# Fitting a minibinder to a DUF3783 protein from Gemmiger

The surface that the binder covers is a patch of strands, flanked by helices and loops, where hydrophobic side chains lie among acidic and basic ones. It belongs to a DUF3783 domain-containing protein from Gemmiger, and the sequence used here may be one domain of it.

Target sequence: MKAHIHQDPRALLLWGIFPETPGCDELLRRAAAFRLNPRFVGAADFDTTIGDLCAGKASVPVQNLPDPLPLADTRAMIVGGLRYDNGDLNAWLDAVKKTGLTFPVRAAVTPTSAAWTLGHLLEELSAEHAALGSSQAEQAQ

The starting minibinder has 65 residues: MEEIIKYIIFSLISYYLRRKFGMTVYLSKNGFLYFRNDDDPDDYFYVPAPLEDLYEILKQLLERQ

Computed backbone of the complex, before any changes:
């Protein structure tokens, strides 16, 4: 099977954060150390696949935009090209903590999610995050 | 893939990641994988991958041996 022969681009998709956000300069410096190519994504990217966004391709025109947007008030990062099986992803998450920025939603690019549009992925993450947050709150009690 | 086989693969991947990297793998009710850092239970990371993709993940891990 050839699905895992191609290495995902090393990319960092940033939702709900802007270059002017305090701590963002440090985040980008750390991303460079991990050879991650950063991209700020927004509503204009909703119909573009995660794979195309990570490859640096221009976004396709958006036809339908949900109201409200998934994760409209939540920072999210989507990381491609770091391996989960050798600790690189864990090391990146630790580096993000040192920036002082919080990303309540953090996701890896997978062969499955690379084929999804940004909008579809954000909808799925929103549902999972809500479900997991409820479980975490119960455990903390 | 048979559901029993999928859970066996999930267990192998979870054991491998825990032993090698201190990360525990969970399967959400919606079928998503997520990783949690054993040292910080509030530090988790989503891996949007259906259970069917676990077989390919295990193959990659075994090829790295």
């Amino acid at each position: 099977m050839k699905a895992h022969i191609h290495q995902d681009p090393r990319a960092l998709l940033l939702w709900g954060i802007f270059p002017e956000t305090p701590g963002c300069d440090e985040l980008l410096r750390r991303a460079a150390a991990f050879r991650l190519n950063p991209r700020f994504v927004g509503a204009a990217d909703f119909d573009t696949t995660i794979g195309d966004l990570c490859a640096g391709k221009a976004s396709v025109p958006v036809q339908n935009l949900p109201d409200p947007l998934p994760l409209a008030d939540t920072r999210a990062m989507i990381v491609g090209g770091l391996r989960y099986d050798n600790g690189d992803l864990n090391a990146w998450l630790d580096a993000v903590k040192k920036t002082g920025l919080t990303f309540p939603v953090r996701a890896a690019v997978t062969p499955t999610s690379a084929a999804w549009t940004l909008g579809h992925l954000l909808e799925e993450l929103s549902a999972e995050h809500a479900a997991l947050g409820s479980s975490q709150a119960e455990q903390a009690q | 893939m048979e559901e029993i086989i999928k859970y066996i693969i999930f267990s192998l991947i979870s054991y491998y990641l825990r032993r090698k990297f201190g990360m525990t793998v969970y399967l959400s009710k919606n079928g998503f994988l997520y990783f949690r850092n054993d040292d910080d239970p509030d530090d988790y990371f989503y891996v949007p991958a259906p259970l069917e993709d676990l077989y390919e993940i295990l193959k990659q891990l075994l090829e790295r041996q």

All structures and binding outcomes here are computational predictions, and none has been measured experimentally. Each step makes one or two substitutions in the current lead, the best design so far, and is judged against it. Substitutions always refer to the binder.

## Step 1: D43L

D43 sits in the binder's third strand. The starting design has no reliable placement on the target, so no contacts can be assigned to it. What comes of trading this acid for a hydrophobic leucine?

The variant ranks about level with the start and is set aside. Its placement is just as uncertain.

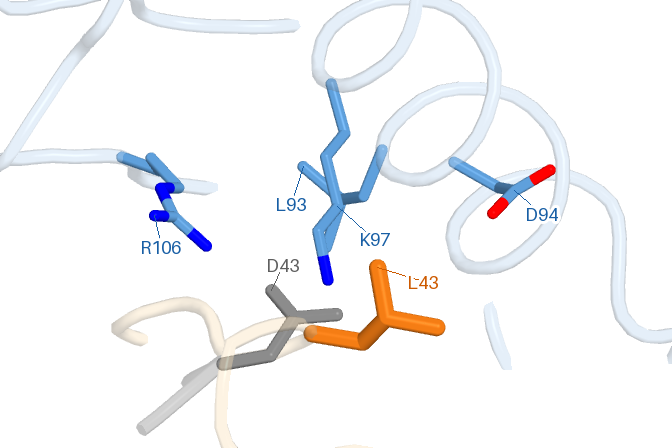
D43L near target L93, D94, K97 and R106, with the old side chain gray, the new one orange and target residues blue. Throughout, dashed lines are the polar contacts of just the one model drawn; the text follows the consensus of the predictions, so the two can differ.

## Step 2: F45W and P48L

Both positions lie in the third strand, with no known partners. How does the binder take a larger aromatic ring together with a more flexible backbone where the proline was?

Predicted binding is essentially unchanged, and the pair is dropped. The model still cannot settle on a pose.

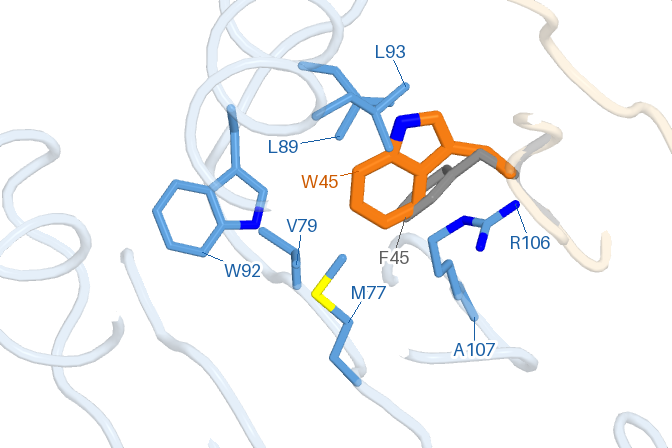
F45W among target residues including L89, W92, L93 and R106.

## Step 3: Y34W and R64W

Y34 is in the binder's second strand and R64 ends its second helix, neither with dependable contacts. What do two bulky tryptophans do?

This design underperforms in silico and is discarded. With no trustworthy pose before or after, contacts cannot explain the drop or assign it to either substitution.

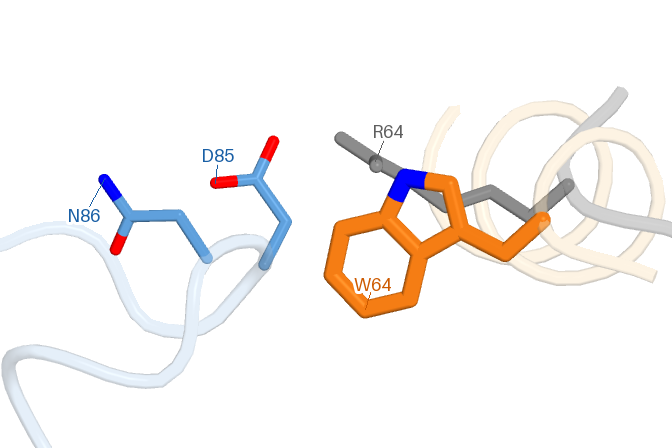
R64W near target D85 and N86, with the old binder laid onto the new pose.

## Step 4: F35M and L61T

A second-strand ring becomes a flexible methionine, and a second-helix leucine becomes a small, polar threonine. Neither has established partners. Does the lost hydrophobic bulk matter?

The ranking barely moves. The binder remains unplaced, and the start is still the current lead.

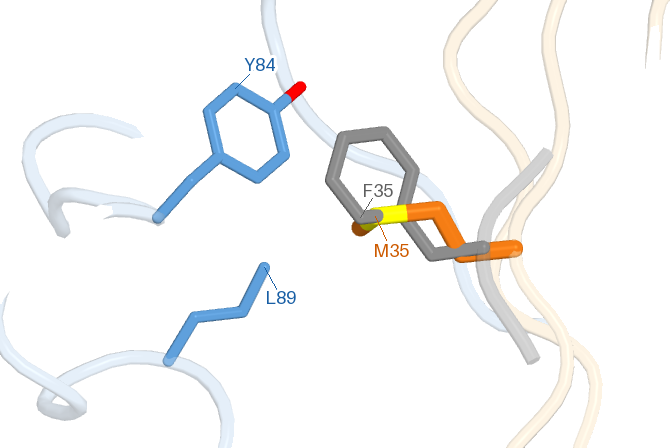
F35M near target Y84 and L89.

## Step 5: M23Y

M23, in the binder's first strand, likewise has no assignable contacts. What is the effect of a rigid ring bearing a hydroxyl?

The variant is expected to bind about as well as the start and is not kept. No clear interface appears.

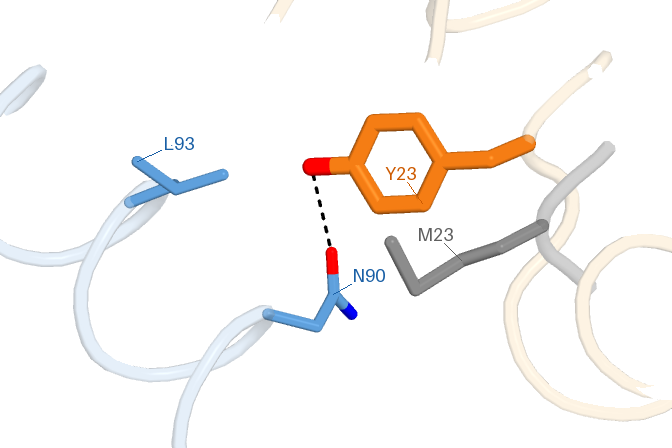
M23Y beside target N90 and L93.

## Step 6: N30K and A49Q

These binder loop residues have no known partners either. How do a positive charge and a longer polar side chain fare?

They perform much like the original pair in silico and are left behind. The pose stays unresolved.

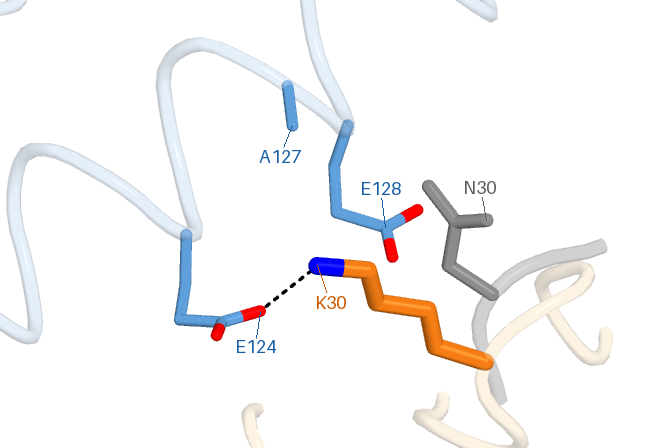
N30K near target E124, A127 and E128.

## Step 7: N30Q

Here the binder's N30, still without defined contacts, keeps its amide and grows by one carbon. Does the reach make a difference?

The design ranks about the same, again without a dependable pose, so asparagine stays.

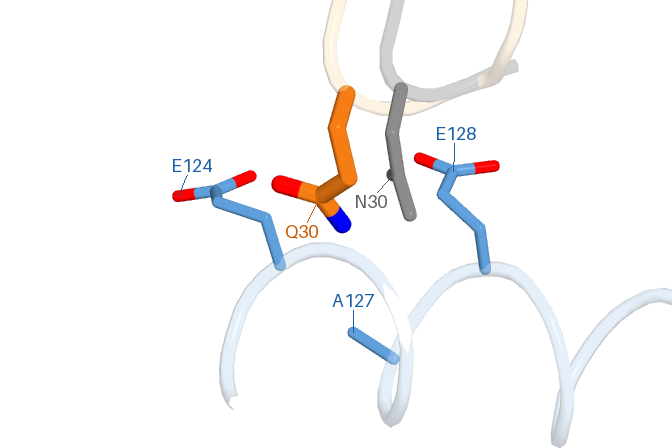
N30Q near target E124, A127 and E128.

## Step 8: D43N and Q60F

The third strand loses a charge, while the second helix exchanges an amide for an aromatic ring. The old residues' partners are unknown. Where does this combination land?

Its predicted binding matches the start's, and it is dropped. Such ties between unplaced designs say little about what a position would prefer within an interface.

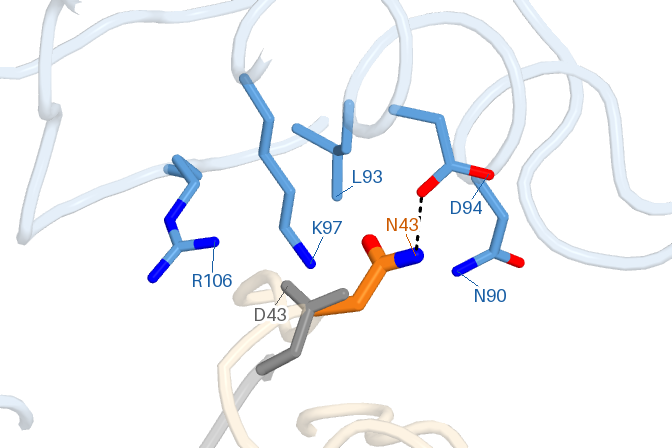
D43N near target N90, L93, D94, K97 and R106.

## Step 9: L17V

L17 lies in the binder's first helix and has no assignable contacts. What follows from shortening it to a branched valine?

The variant is predicted to bind more tightly and becomes the current lead. The model now places the binder well enough to read an interface, yet V17 makes no consistent contact with the target. The benefit may be indirect, perhaps through how the helix packs within the binder.

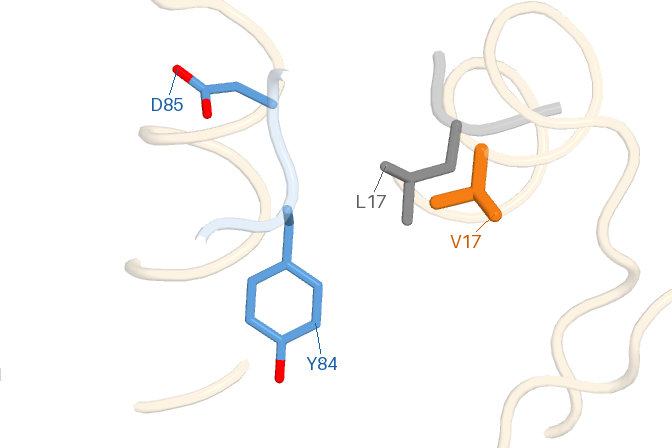
L17V, with target Y84 and D85 nearby.

## Step 10: Q60R

In the current lead, Q60 of the second helix rests against target R83 and hydrogen-bonds to the backbone of target Y84. How does arginine do in its place?

It is expected to make a weaker binder, and glutamine stays. The pose becomes uncertain again. A plausible cause is that a positive charge is unwelcome beside target R83, where the neutral amide could bond without repulsion.

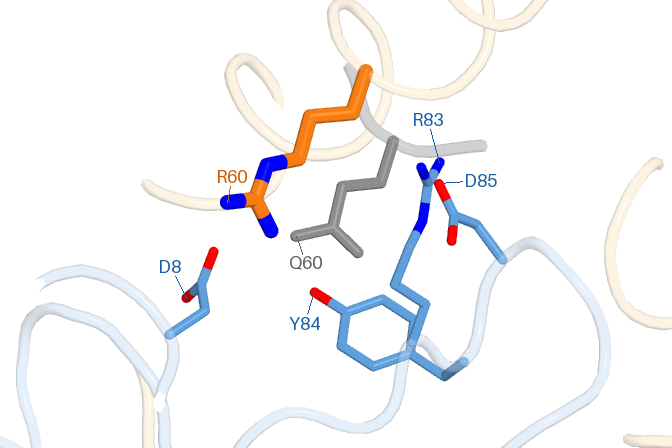
Q60R near target D8, R83, Y84 and D85.

## Step 11: F45I

The binder's F45 lies against target Y84, L89, L93, R106 and A108. Isoleucine is also hydrophobic, but smaller and well suited to strands. Which does this site favor?

F45I ranks lower and is not kept. I45 gives up target Y84 and picks up A107. Binder Y46 gains target V105 and A107, while binder V47 loses A108. The strand seems to shift, and the new packing may not repay what is lost.

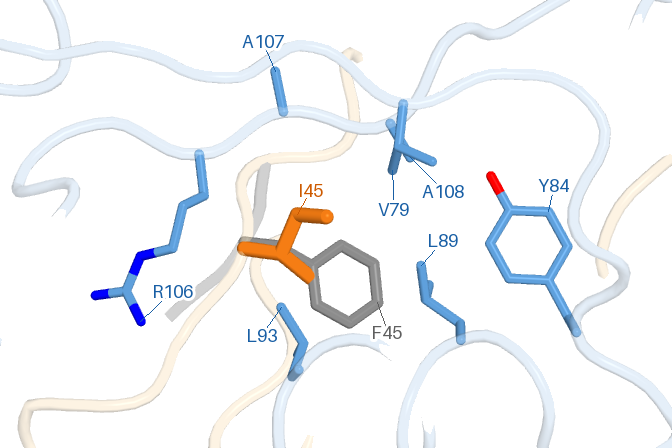
F45I among target residues including Y84, L89, L93, R106 and A108.

## Step 12: P48H

P48, further along the binder's third strand, sits against target S113 and W116. What happens when histidine replaces its compact ring?

The design is predicted to bind more weakly, so proline remains. H48 keeps target W116 and forms a backbone hydrogen bond to T110, but leaves S113. Binder Y46 gains target V105, whereas binder F45 loses Y84 and binder V47 loses A108 and T110. Proline may help hold this stretch in a shape that lets its neighbors pack.

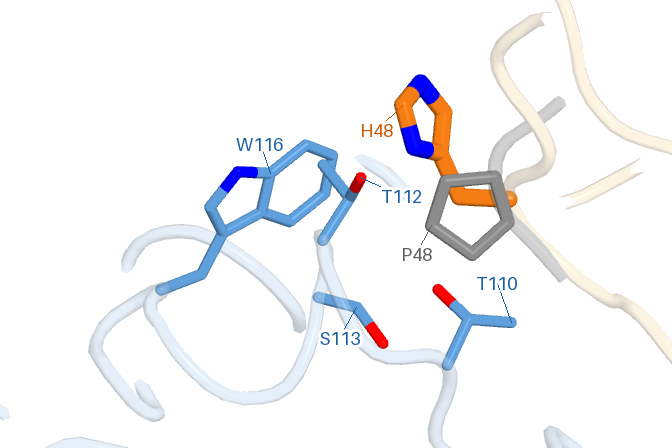
P48H near target T110, T112, S113 and W116.

## Step 13: N30D

The binder's loop residue N30 now hydrogen-bonds to target E128. Aspartate has nearly the same shape but carries a negative charge. Are the two interchangeable?

The aspartate variant underperforms in silico and is discarded. It no longer has a reliable pose, probably because a hydrogen-bond donor has become an acid facing another acid. The lysine and glutamine tried earlier brought no such charge, though those designs lacked a clear interface.

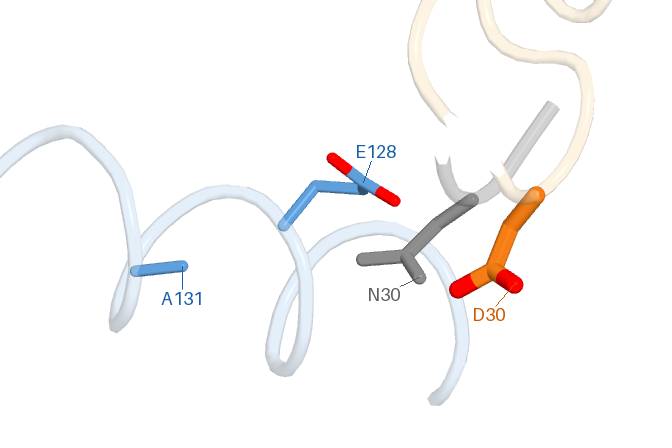
N30D near target E128 and A131.

## Step 14: Y26T and D43L

Y26, in the binder's first strand, has no lasting target contact. Binder D43 lies against target K97 and forms salt bridges with K97 and R106, but is also close to the like-charged D94. What is the net effect of threonine and leucine here?

The pair is expected to give a stronger binder, and both substitutions enter the current lead. T26 stays clear of the target, while L43 packs against target L93, D94 and K97. Binder D42 takes up packing and a salt bridge with K97, and binder Y44 bonds to the backbone of target P104.

Leucine plausibly removes repulsion and adds hydrophobic contact while its neighbor supplies the charge. Still, the credit cannot be divided: D43L alone made no difference in the unplaced starting design, and Y26T is untested alone.

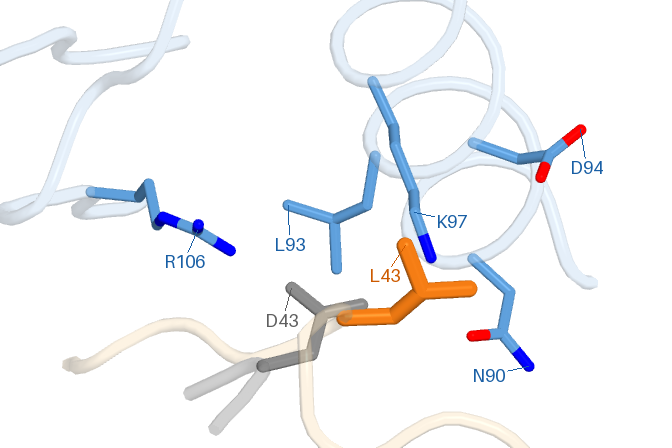
D43L near target N90, L93, D94, K97 and R106.

## Step 15: F45I

The binder's F45 still touches target Y84, L89, L93, R106 and A108, but the design now carries T26 and L43. How does isoleucine fare in this setting?

This time it ranks higher and is carried forward. I45 contacts target L89, L93, R106, A107 and A108, just as in step 11, so its own partners do not explain the reversal. Elsewhere, binder F35 gains target L89 and binder N30 packs against E128, while binder V47 loses T110. With leucine two positions away on the same strand face, the smaller side chain may let the surroundings settle better.

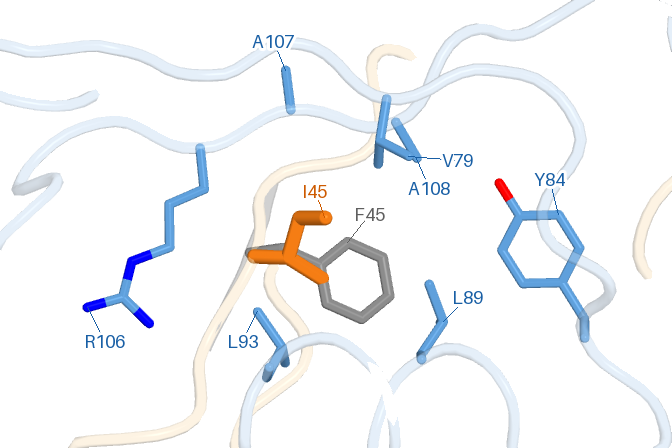
F45I among target residues including L89, L93, R106, A107 and A108.

## Step 16: D38A

D38 occupies a binder loop and makes no persistent contact with the target. Does it matter if it is trimmed to alanine?

Binding is predicted to be weaker, and aspartate is retained. A38 does not engage the target either, so contacts offer no explanation. Aspartate often stabilizes turns, and it may do so here.

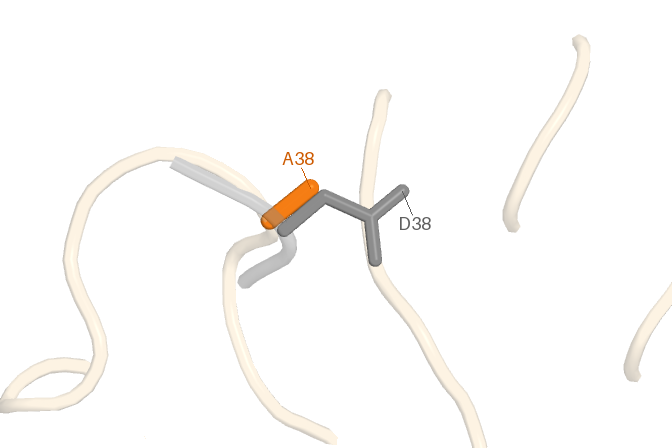
D38A, with no target residue close enough to be drawn.

## Step 17: V17M

V17, in the binder's first helix, still has no regular partner on the target. What does a longer, flexible methionine do?

It outperforms valine in silico and joins the current lead. M17 only grazes target Y84 and L89. Binder Y46 gains target H129 and binder L61 gains D85, while packing is lost from binder N30 to target E128, I45 to L89 and P48 to S113.

Valine ranks above leucine and methionine above valine, in different backgrounds, so size alone is no guide. A subtle reseating of the binder seems likelier than a gain from so light a touch.

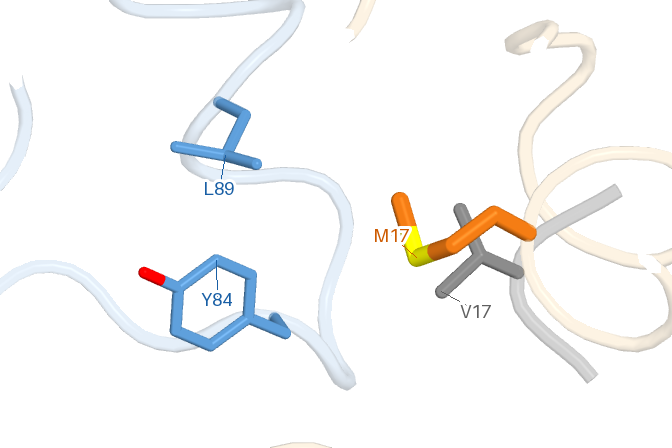
V17M near target Y84 and L89.

## Step 18: N37Q

N37, in the binder's second strand, hydrogen-bonds to target N90. What changes when the same amide reaches one carbon further?

The variant is expected to be a much weaker binder and is rejected. Q37 actually touches more, bonding to target D94 and to the side chain and backbone of N90, and packing against N90 and L93. Binder N30 and Y34 also gain contacts with target E128. However, binder D42 loses its packing and salt bridge with K97, and binder L43 leaves D94. The longer side chain may push aside interactions worth more than those it adds.

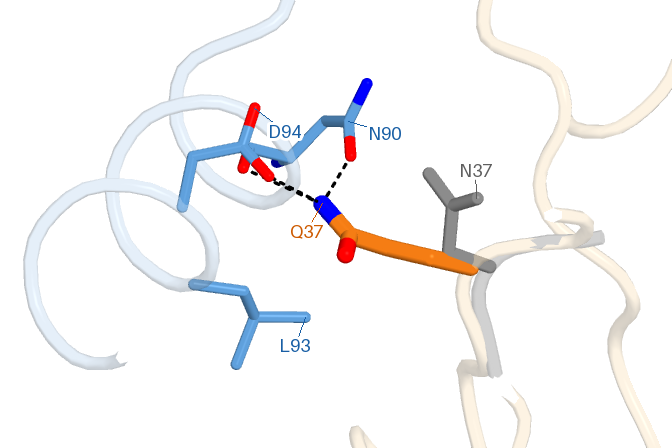
N37Q near target N90, L93 and D94.

## The resulting design and the target's preferences

The best design is the one from step 17, which differs from the start by L17M, Y26T, D43L and F45I. It ranks far higher than the start and has a confidently modeled interface.

Final sequence: MEEIIKYIIFSLISYYMRRKFGMTVTLSKNGFLYFRNDDDPDLYIYVPAPLEDLYEILKQLLERQ

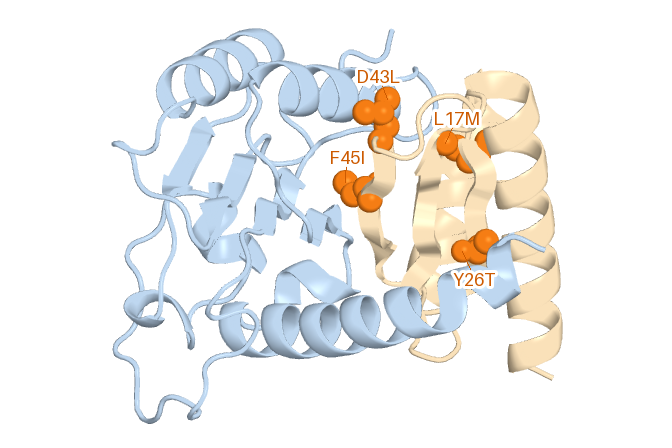
The final complex, with the target pale blue, the binder pale orange and side chains that differ from the start as orange spheres.

The predictions favor an interface built around the binder's third strand. Y46 pairs its backbone with target R106 and A108 and lays its ring against V105, L125, E128, H129 and L132. Binder Y44 covers target P104 and R106. Aliphatic side chains at binder 43 and 45 meet target L93, although isoleucine at 45 is favored only alongside T26 and L43. Proline at binder 48 suits target T110 and W116.

Hydrophobic residues surround this strand in the model. Binder F35, V47, I57 and L61 gather around target Y84, binder F21 covers D85 to G87, and binder F32 and Y34 lie along the helix bearing E124 and L132. Most of these are not tested individually.

At the polar edges, the models favor acids at binder 40 and 42 for target K97, a short amide at binder 37 for N90, and glutamine at binder 60 for the backbone of Y84. Binder D53 bonds to target T110 and T112, and binder E63 pairs with R83. Positions with little or no target contact also count, with methionine preferred at binder 17 and aspartate at 38.

The predictions disfavor an acid at binder 30 beside target E128, arginine at binder 60 beside R83, histidine at binder 48 and, most strongly, glutamine at binder 37, where added contacts come with the loss of a neighboring salt bridge.